A phenylalanine in a loop, flanked by a tyrosine and a serine, is the most distinctive residue of this site on a CAP domain-containing protein from Actinomycetes.

Target: MAELVNHARAEAGCPALRIDERLANAAQRHSADMAERNYFSHTSPDGASFVDRARAAGYPRPGGENIAKGQRSAEQVMESWMQSSGHRANILNCRFTALGMGLDTRGWVWTQVFGR

Starting binder, a 77-residue miniprotein: MKRYTLEMILTERQADRLYDWMGSKSPNIEFWTKRVGPAVHFIFETLEDARRFARLAERAARKLGLPEADSRKIRPQ

All structures and binding changes here were computed predictions, with nothing measured. Initially, binder residues 30 to 33 ran alongside target N38 to S41, while the binder's first helix met target K69, Q71 and S80. Each design was compared with the parent sequence, meaning the best one so far. Residues are the binder's unless marked as the target's.

## Design 1: K25Y+N28D+T33S

K25 had no steady contact, N28 grazed target H87, and T33 shared a backbone hydrogen bond with target N38. Predicted affinity after these substitutions fell sharply, and no reliable pose emerged. Serine may support a strand less well than β-branched threonine, though any of the three could have been responsible.

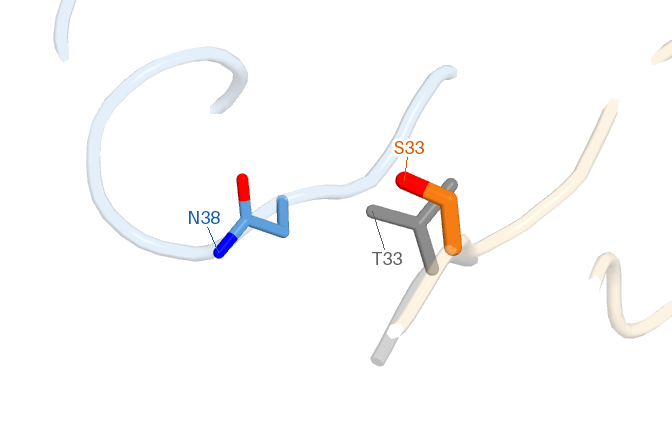
T33S beside target N38, with the old side chain gray, the new one orange and target residues blue. The close-ups each come from a single predicted structure, whose polar contacts are dashed; a bond that most other predictions lack is treated as absent in the text.

## Design 2: Y19T+T33K

Y19 rested against target K69, and T33 paired with the backbone of target N38. The variant showed much poorer predicted binding and could not be placed confidently. Threonine at 19 probably offered too little surface to cover the lysine's hydrocarbon stem.

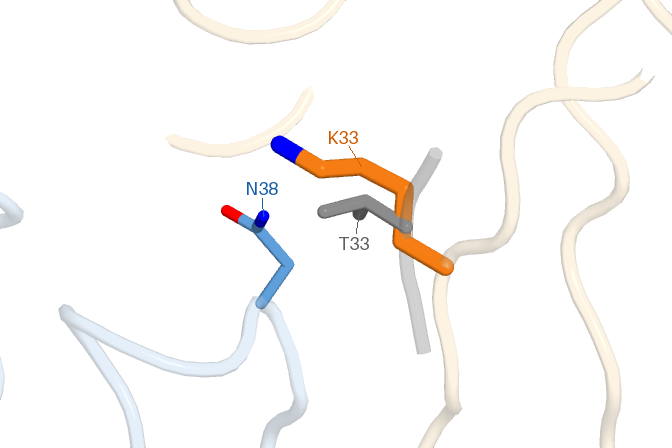
T33K near target N38.

## Design 3: I29V+F31Y

I29 brushed target F40, while F31 both packed against it and hydrogen-bonded to its backbone. Modelled binding was diminished, and the pose became uncertain. Tyrosine's hydroxyl may have suited this nonpolar contact poorly, or valine may have been too short.

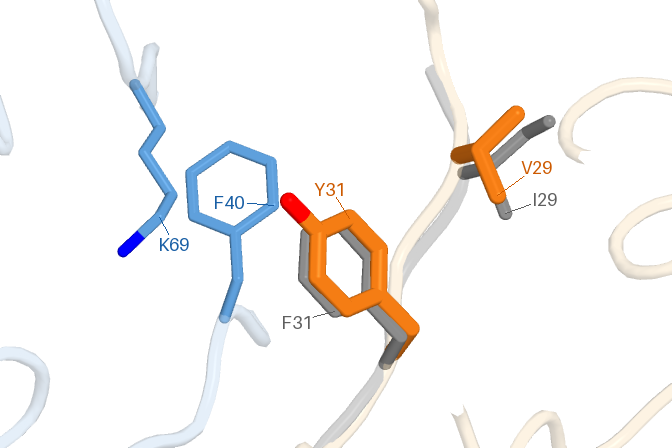
I29V+F31Y with target F40 and K69.

## Design 4: R13E+W32R

R13 had no lasting contact, and W32 lay against target Y39. This design was predicted to be on par with the parent sequence, which was kept. E13 stayed off the interface, R32 still packed on target Y39, and N28 gained a hydrogen bond to target H87. Arginine's flat guanidinium can lie against aromatic rings, plausibly standing in for tryptophan.

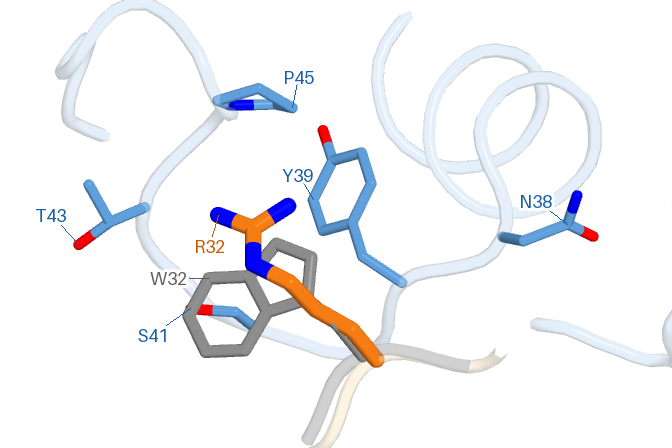
W32R among target Y39, S41 and P45.

## Design 5: S24G+E30D

S24 lightly touched target Q71, S80 and Q83; E30 packed on and hydrogen-bonded to target S41. Computed affinity was reduced, with no dependable pose. Glycine may have loosened the helix, while aspartate shortened the reach at 30.

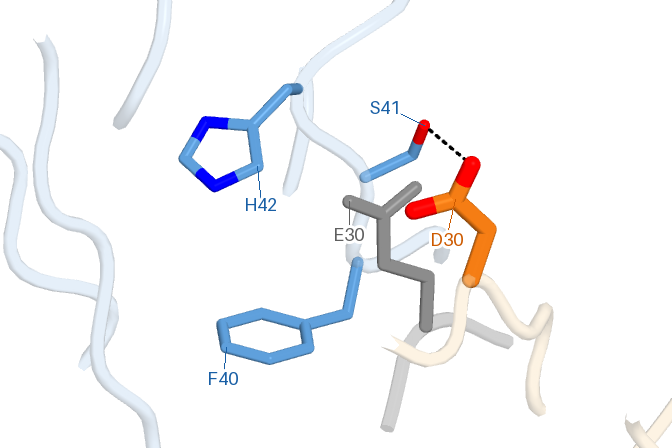
E30D beside target F40, S41 and H42.

## Design 6: S26K+I29E+F31H

S26 sat against target S80 and hydrogen-bonded to its backbone, while I29 grazed target F40 and F31 packed on it. The variant showed poorer predicted binding and no settled placement. Surrounding a phenyl ring with more polar side chains was a plausible cause.

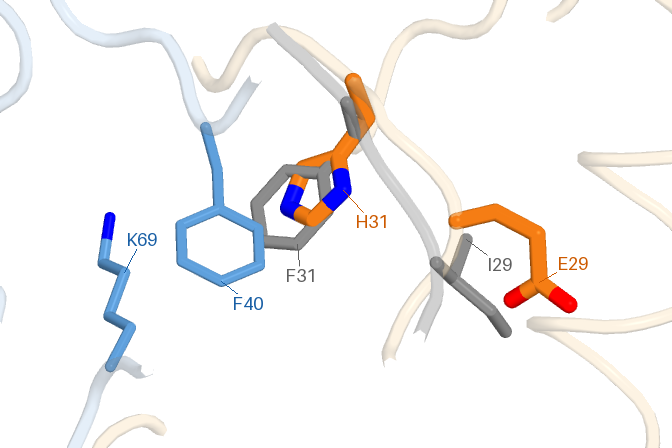
I29E+F31H near target F40 and K69.

## Design 7: E30H+W32T

E30 hydrogen-bonded to target S41, and W32 covered target Y39. Predicted binding was weakened by the pair, leaving the pose unresolved. Threonine probably lacked the reach over the tyrosine that tryptophan and arginine had, though histidine may also have contributed.

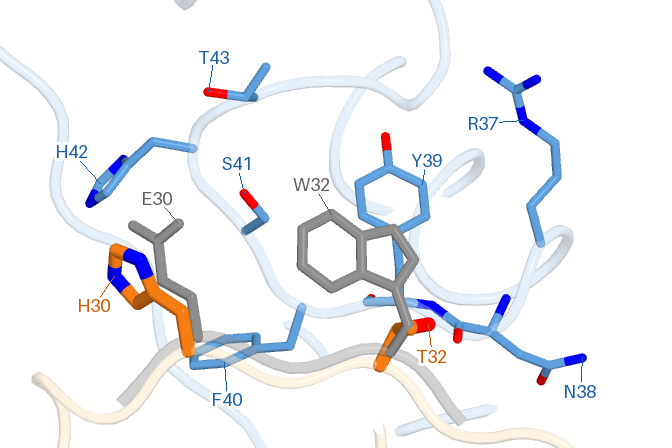
E30H+W32T superimposed on the parent's pose, along target N38 to H42.

## Design 8: D20Y+E30D

D20 barely reached target G70 and Q71, and E30 engaged target S41. The prediction put this design about level with the parent sequence, so it was not adopted. Y20 packed on target Q71 and Q76 and hydrogen-bonded to the latter, while D30 preserved the glutamate's contacts. That pointed toward S24G in design 5, unless Y20 was masking a cost here.

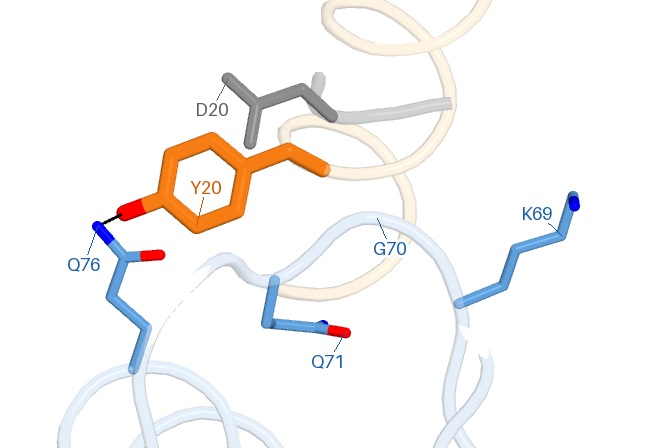
D20Y near target Q71 and Q76.

## Design 9: Y19L+W32R

Y19 and W32 packed on target K69 and Y39, respectively. Predicted affinity dropped steeply, and no trustworthy pose remained. Since W32R had been tolerated in design 4, the likelier cause was losing the ring at 19.

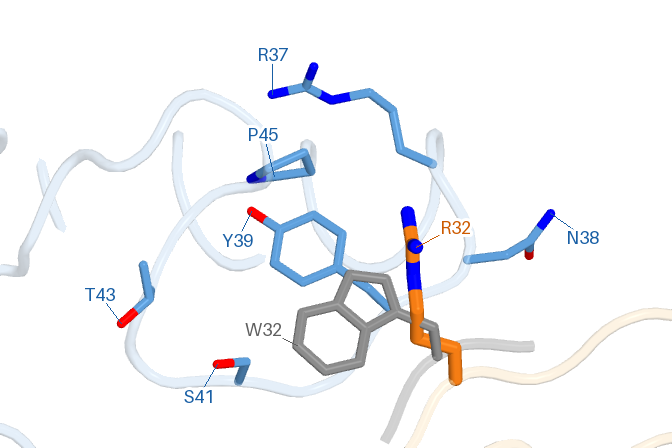
W32R near target N38, Y39 and P45.

## Design 10: F31A+T33S

F31 and T33 made backbone hydrogen bonds to target F40 and N38, with F31 also packing on the former. The variant showed far poorer modelled binding, without a convincing pose. Both replacements could still form backbone bonds, so lost packing or weaker strand preference seemed more likely.

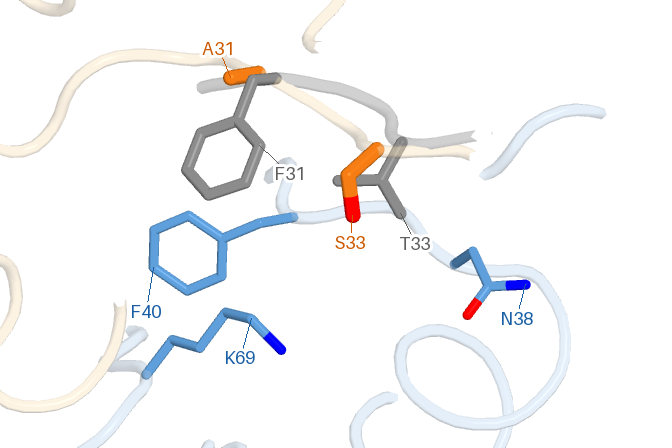
F31A+T33S overlaid on the parent's pose, with target N38, F40 and K69.

## Design 11: S24R+S26D

S24 only skimmed target Q71, S80 and Q83, while S26 hydrogen-bonded to the backbone of target S80. Predicted binding was greatly enhanced, and this became the parent sequence.

R24 packed on target S80 and hydrogen-bonded to target S80 and Q83, whereas D26 made no steady contact. P27 now packed on target H87, and W32 on target P45. Arginine's reach to the target helix probably helped, although the aspartate could have reshaped the loop.

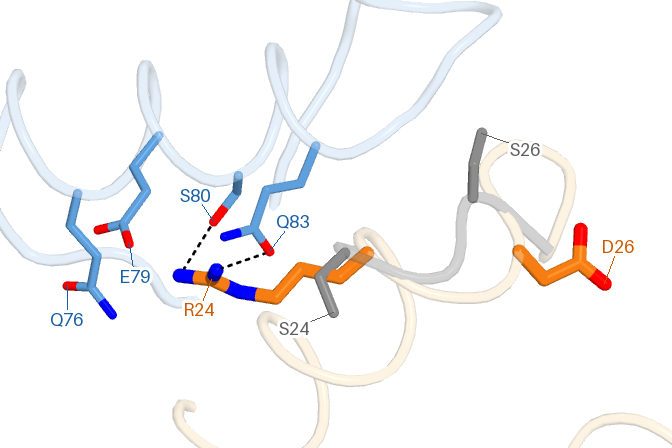
S24R+S26D with target S80 and Q83, the earlier binder overlaid on the variant's pose.

## Design 12: E12Q+P27A+I29L

E12 grazed target R72, P27 packed on target H87, and I29 brushed target F40. This was predicted to be a better binder than the parent sequence and replaced it. All three new residues made essentially the same contacts as before, so contacts did not explain the gain.

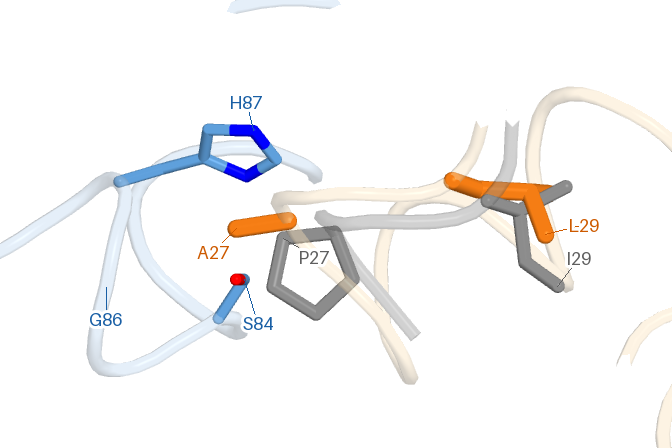
P27A+I29L near target S84, G86 and H87.

## Design 13: G23H+R24S+F31I

G23 lay lightly against target S84 and H87, R24 hydrogen-bonded to target S80 and Q83, and F31 now packed on both target F40 and K69. Computed affinity was greatly reduced, with no credible pose. Crowding at 23, lost reach at 24 and the missing ring at 31 were all possible causes.

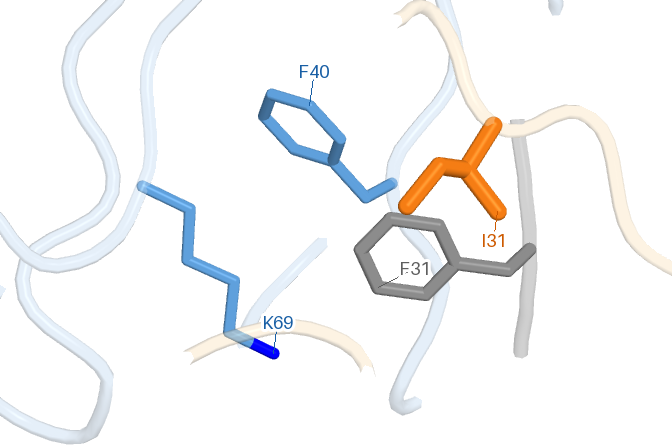
F31I beside target F40 and K69.

## Design 14: E30N+F31I

E30 engaged target S41, while F31 bridged target F40 and K69. The variant showed much poorer predicted binding. N30 retained the glutamate's contacts, and A27 gained a backbone hydrogen bond to target H42. I31 kept its backbone bond but lost both packing contacts, suggesting that strand pairing alone was insufficient.

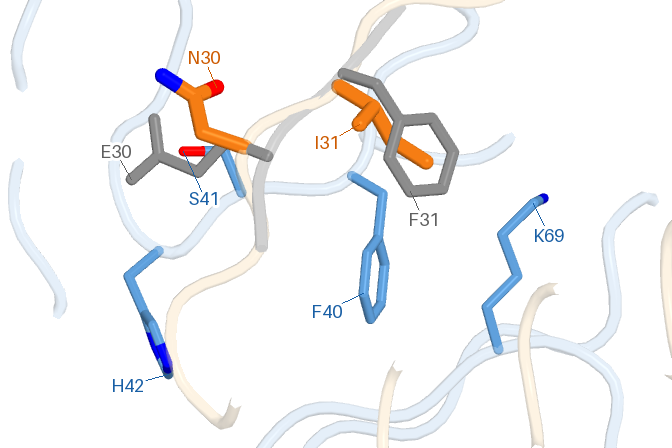
E30N+F31I with target F40, S41 and K69.

## Design 15: R24K+D26T

R24 hydrogen-bonded to target S80 and Q83, and D26 had no stable partner. Modelled binding was enhanced, and both substitutions were carried forward.

K24 packed on target S80 and Q83 without those hydrogen bonds, and T26 grazed target S84 and H87. The G23 backbone gained a hydrogen bond to target H87, and L29 settled against target F40. A closer overall fit may have outweighed the lost bonds.

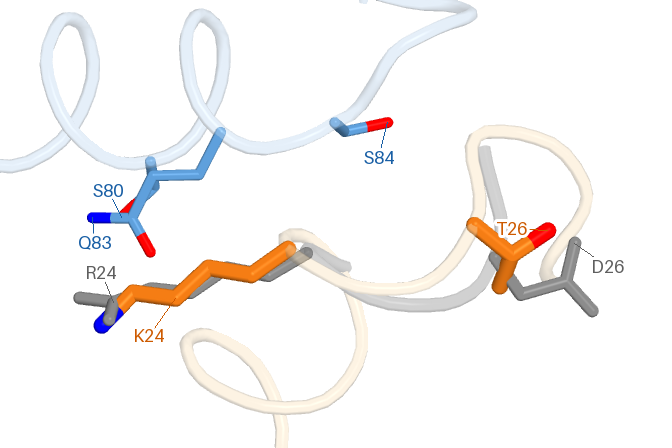
R24K+D26T beside target S80, Q83 and S84.

## Design 16: Y19L+F31Y

Y19 and F31 both packed on target K69, with F31 also against target F40. This was predicted to bind far more weakly than the parent sequence, and its pose was unreliable. Each substitution had appeared in an earlier setback, and together they probably disturbed the packing around the lysine.

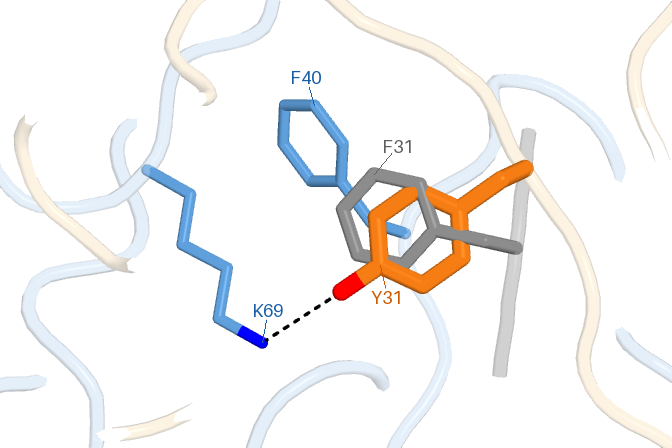
F31Y near target F40 and K69.

## Design 17: D20A+F31Y

D20 by now hydrogen-bonded to target Q71 and S80, while F31 spanned target F40 and K69. Predicted affinity fell substantially.

A20 packed on target Q71 but lacked the hydrogen bonds, and Y31 kept target F40 but lost target K69. E30 gained a bond to the target H42 backbone, yet G23, K24 and L29 lost contacts with target H87, Q83 and F40, respectively. Either substitution could have shifted the binder.

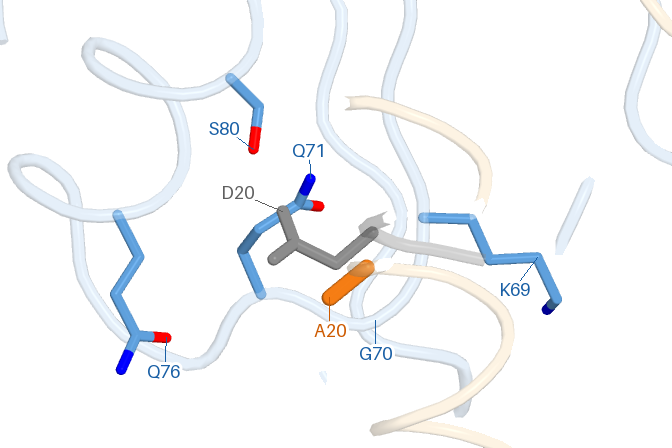
D20A near target Q71 and S80.

## Design 18: K24S+T26S+L29I

K24 packed on target S80 and Q83, T26 skimmed target S84 and H87, and L29 rested on target F40. The variant showed far poorer computed binding.

S24 and I29 barely reached their partners, G23 lost its bond to target H87, and A27 lifted off target G86 and H87. New hydrogen bonds, from S26 to target S84 and from E30 to the target H42 backbone, apparently could not offset the lost packing.

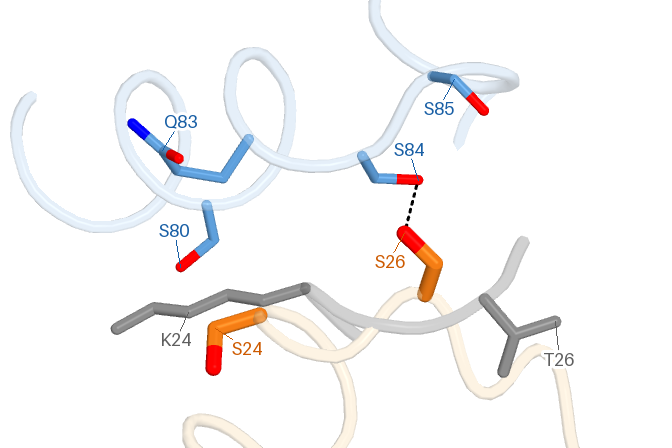
K24S+T26S beside target S80, Q83 and S84.

## What the target wants

Design 15 was the best overall. It carried E12Q+S24K+S26T+P27A+I29L and had a confidently modelled interface, with much better predicted binding than the start.

Final sequence: MKRYTLEMILTQRQADRLYDWMGKKTANLEFWTKRVGPAVHFIFETLEDARRFARLAERAARKLGLPEADSRKIRPQ

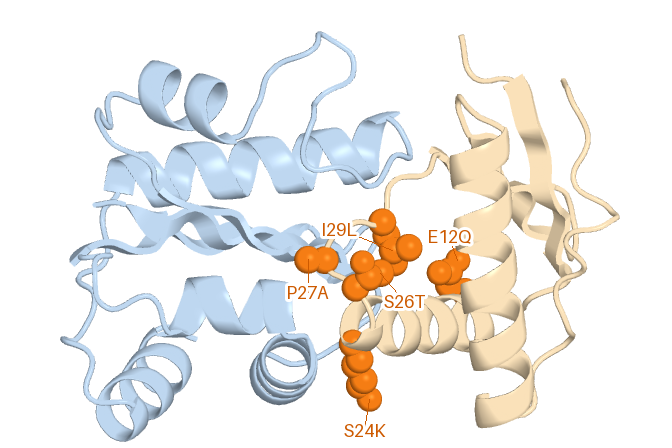
The final complex, with the target pale blue, the binder pale orange and substituted side chains as orange spheres.

Substitutions were always tested in groups, so individual preferences remain inferences. The predictions favored backbone pairing of F31 and T33 with target F40 and N38, supported by phenylalanine at 31 and tyrosine at 19 packing on target K69. Leucine suited 29 beside target F40, an acidic residue at 30 served target S41, and a long or broad side chain at 32 covered target Y39.

Along the helix, the predictions favored lysine or arginine at 24 against target S80 and Q83, and aspartate at 20 bonding to target Q71 and S80. D16, never varied, formed a salt bridge with target R72. Small G23 and A27 fitted beside target H87.

The changes to avoid, on these predictions, were replacing F31 (even with tyrosine), Y19 or T33, shortening 24, and trading packing for extra hydrogen bonds.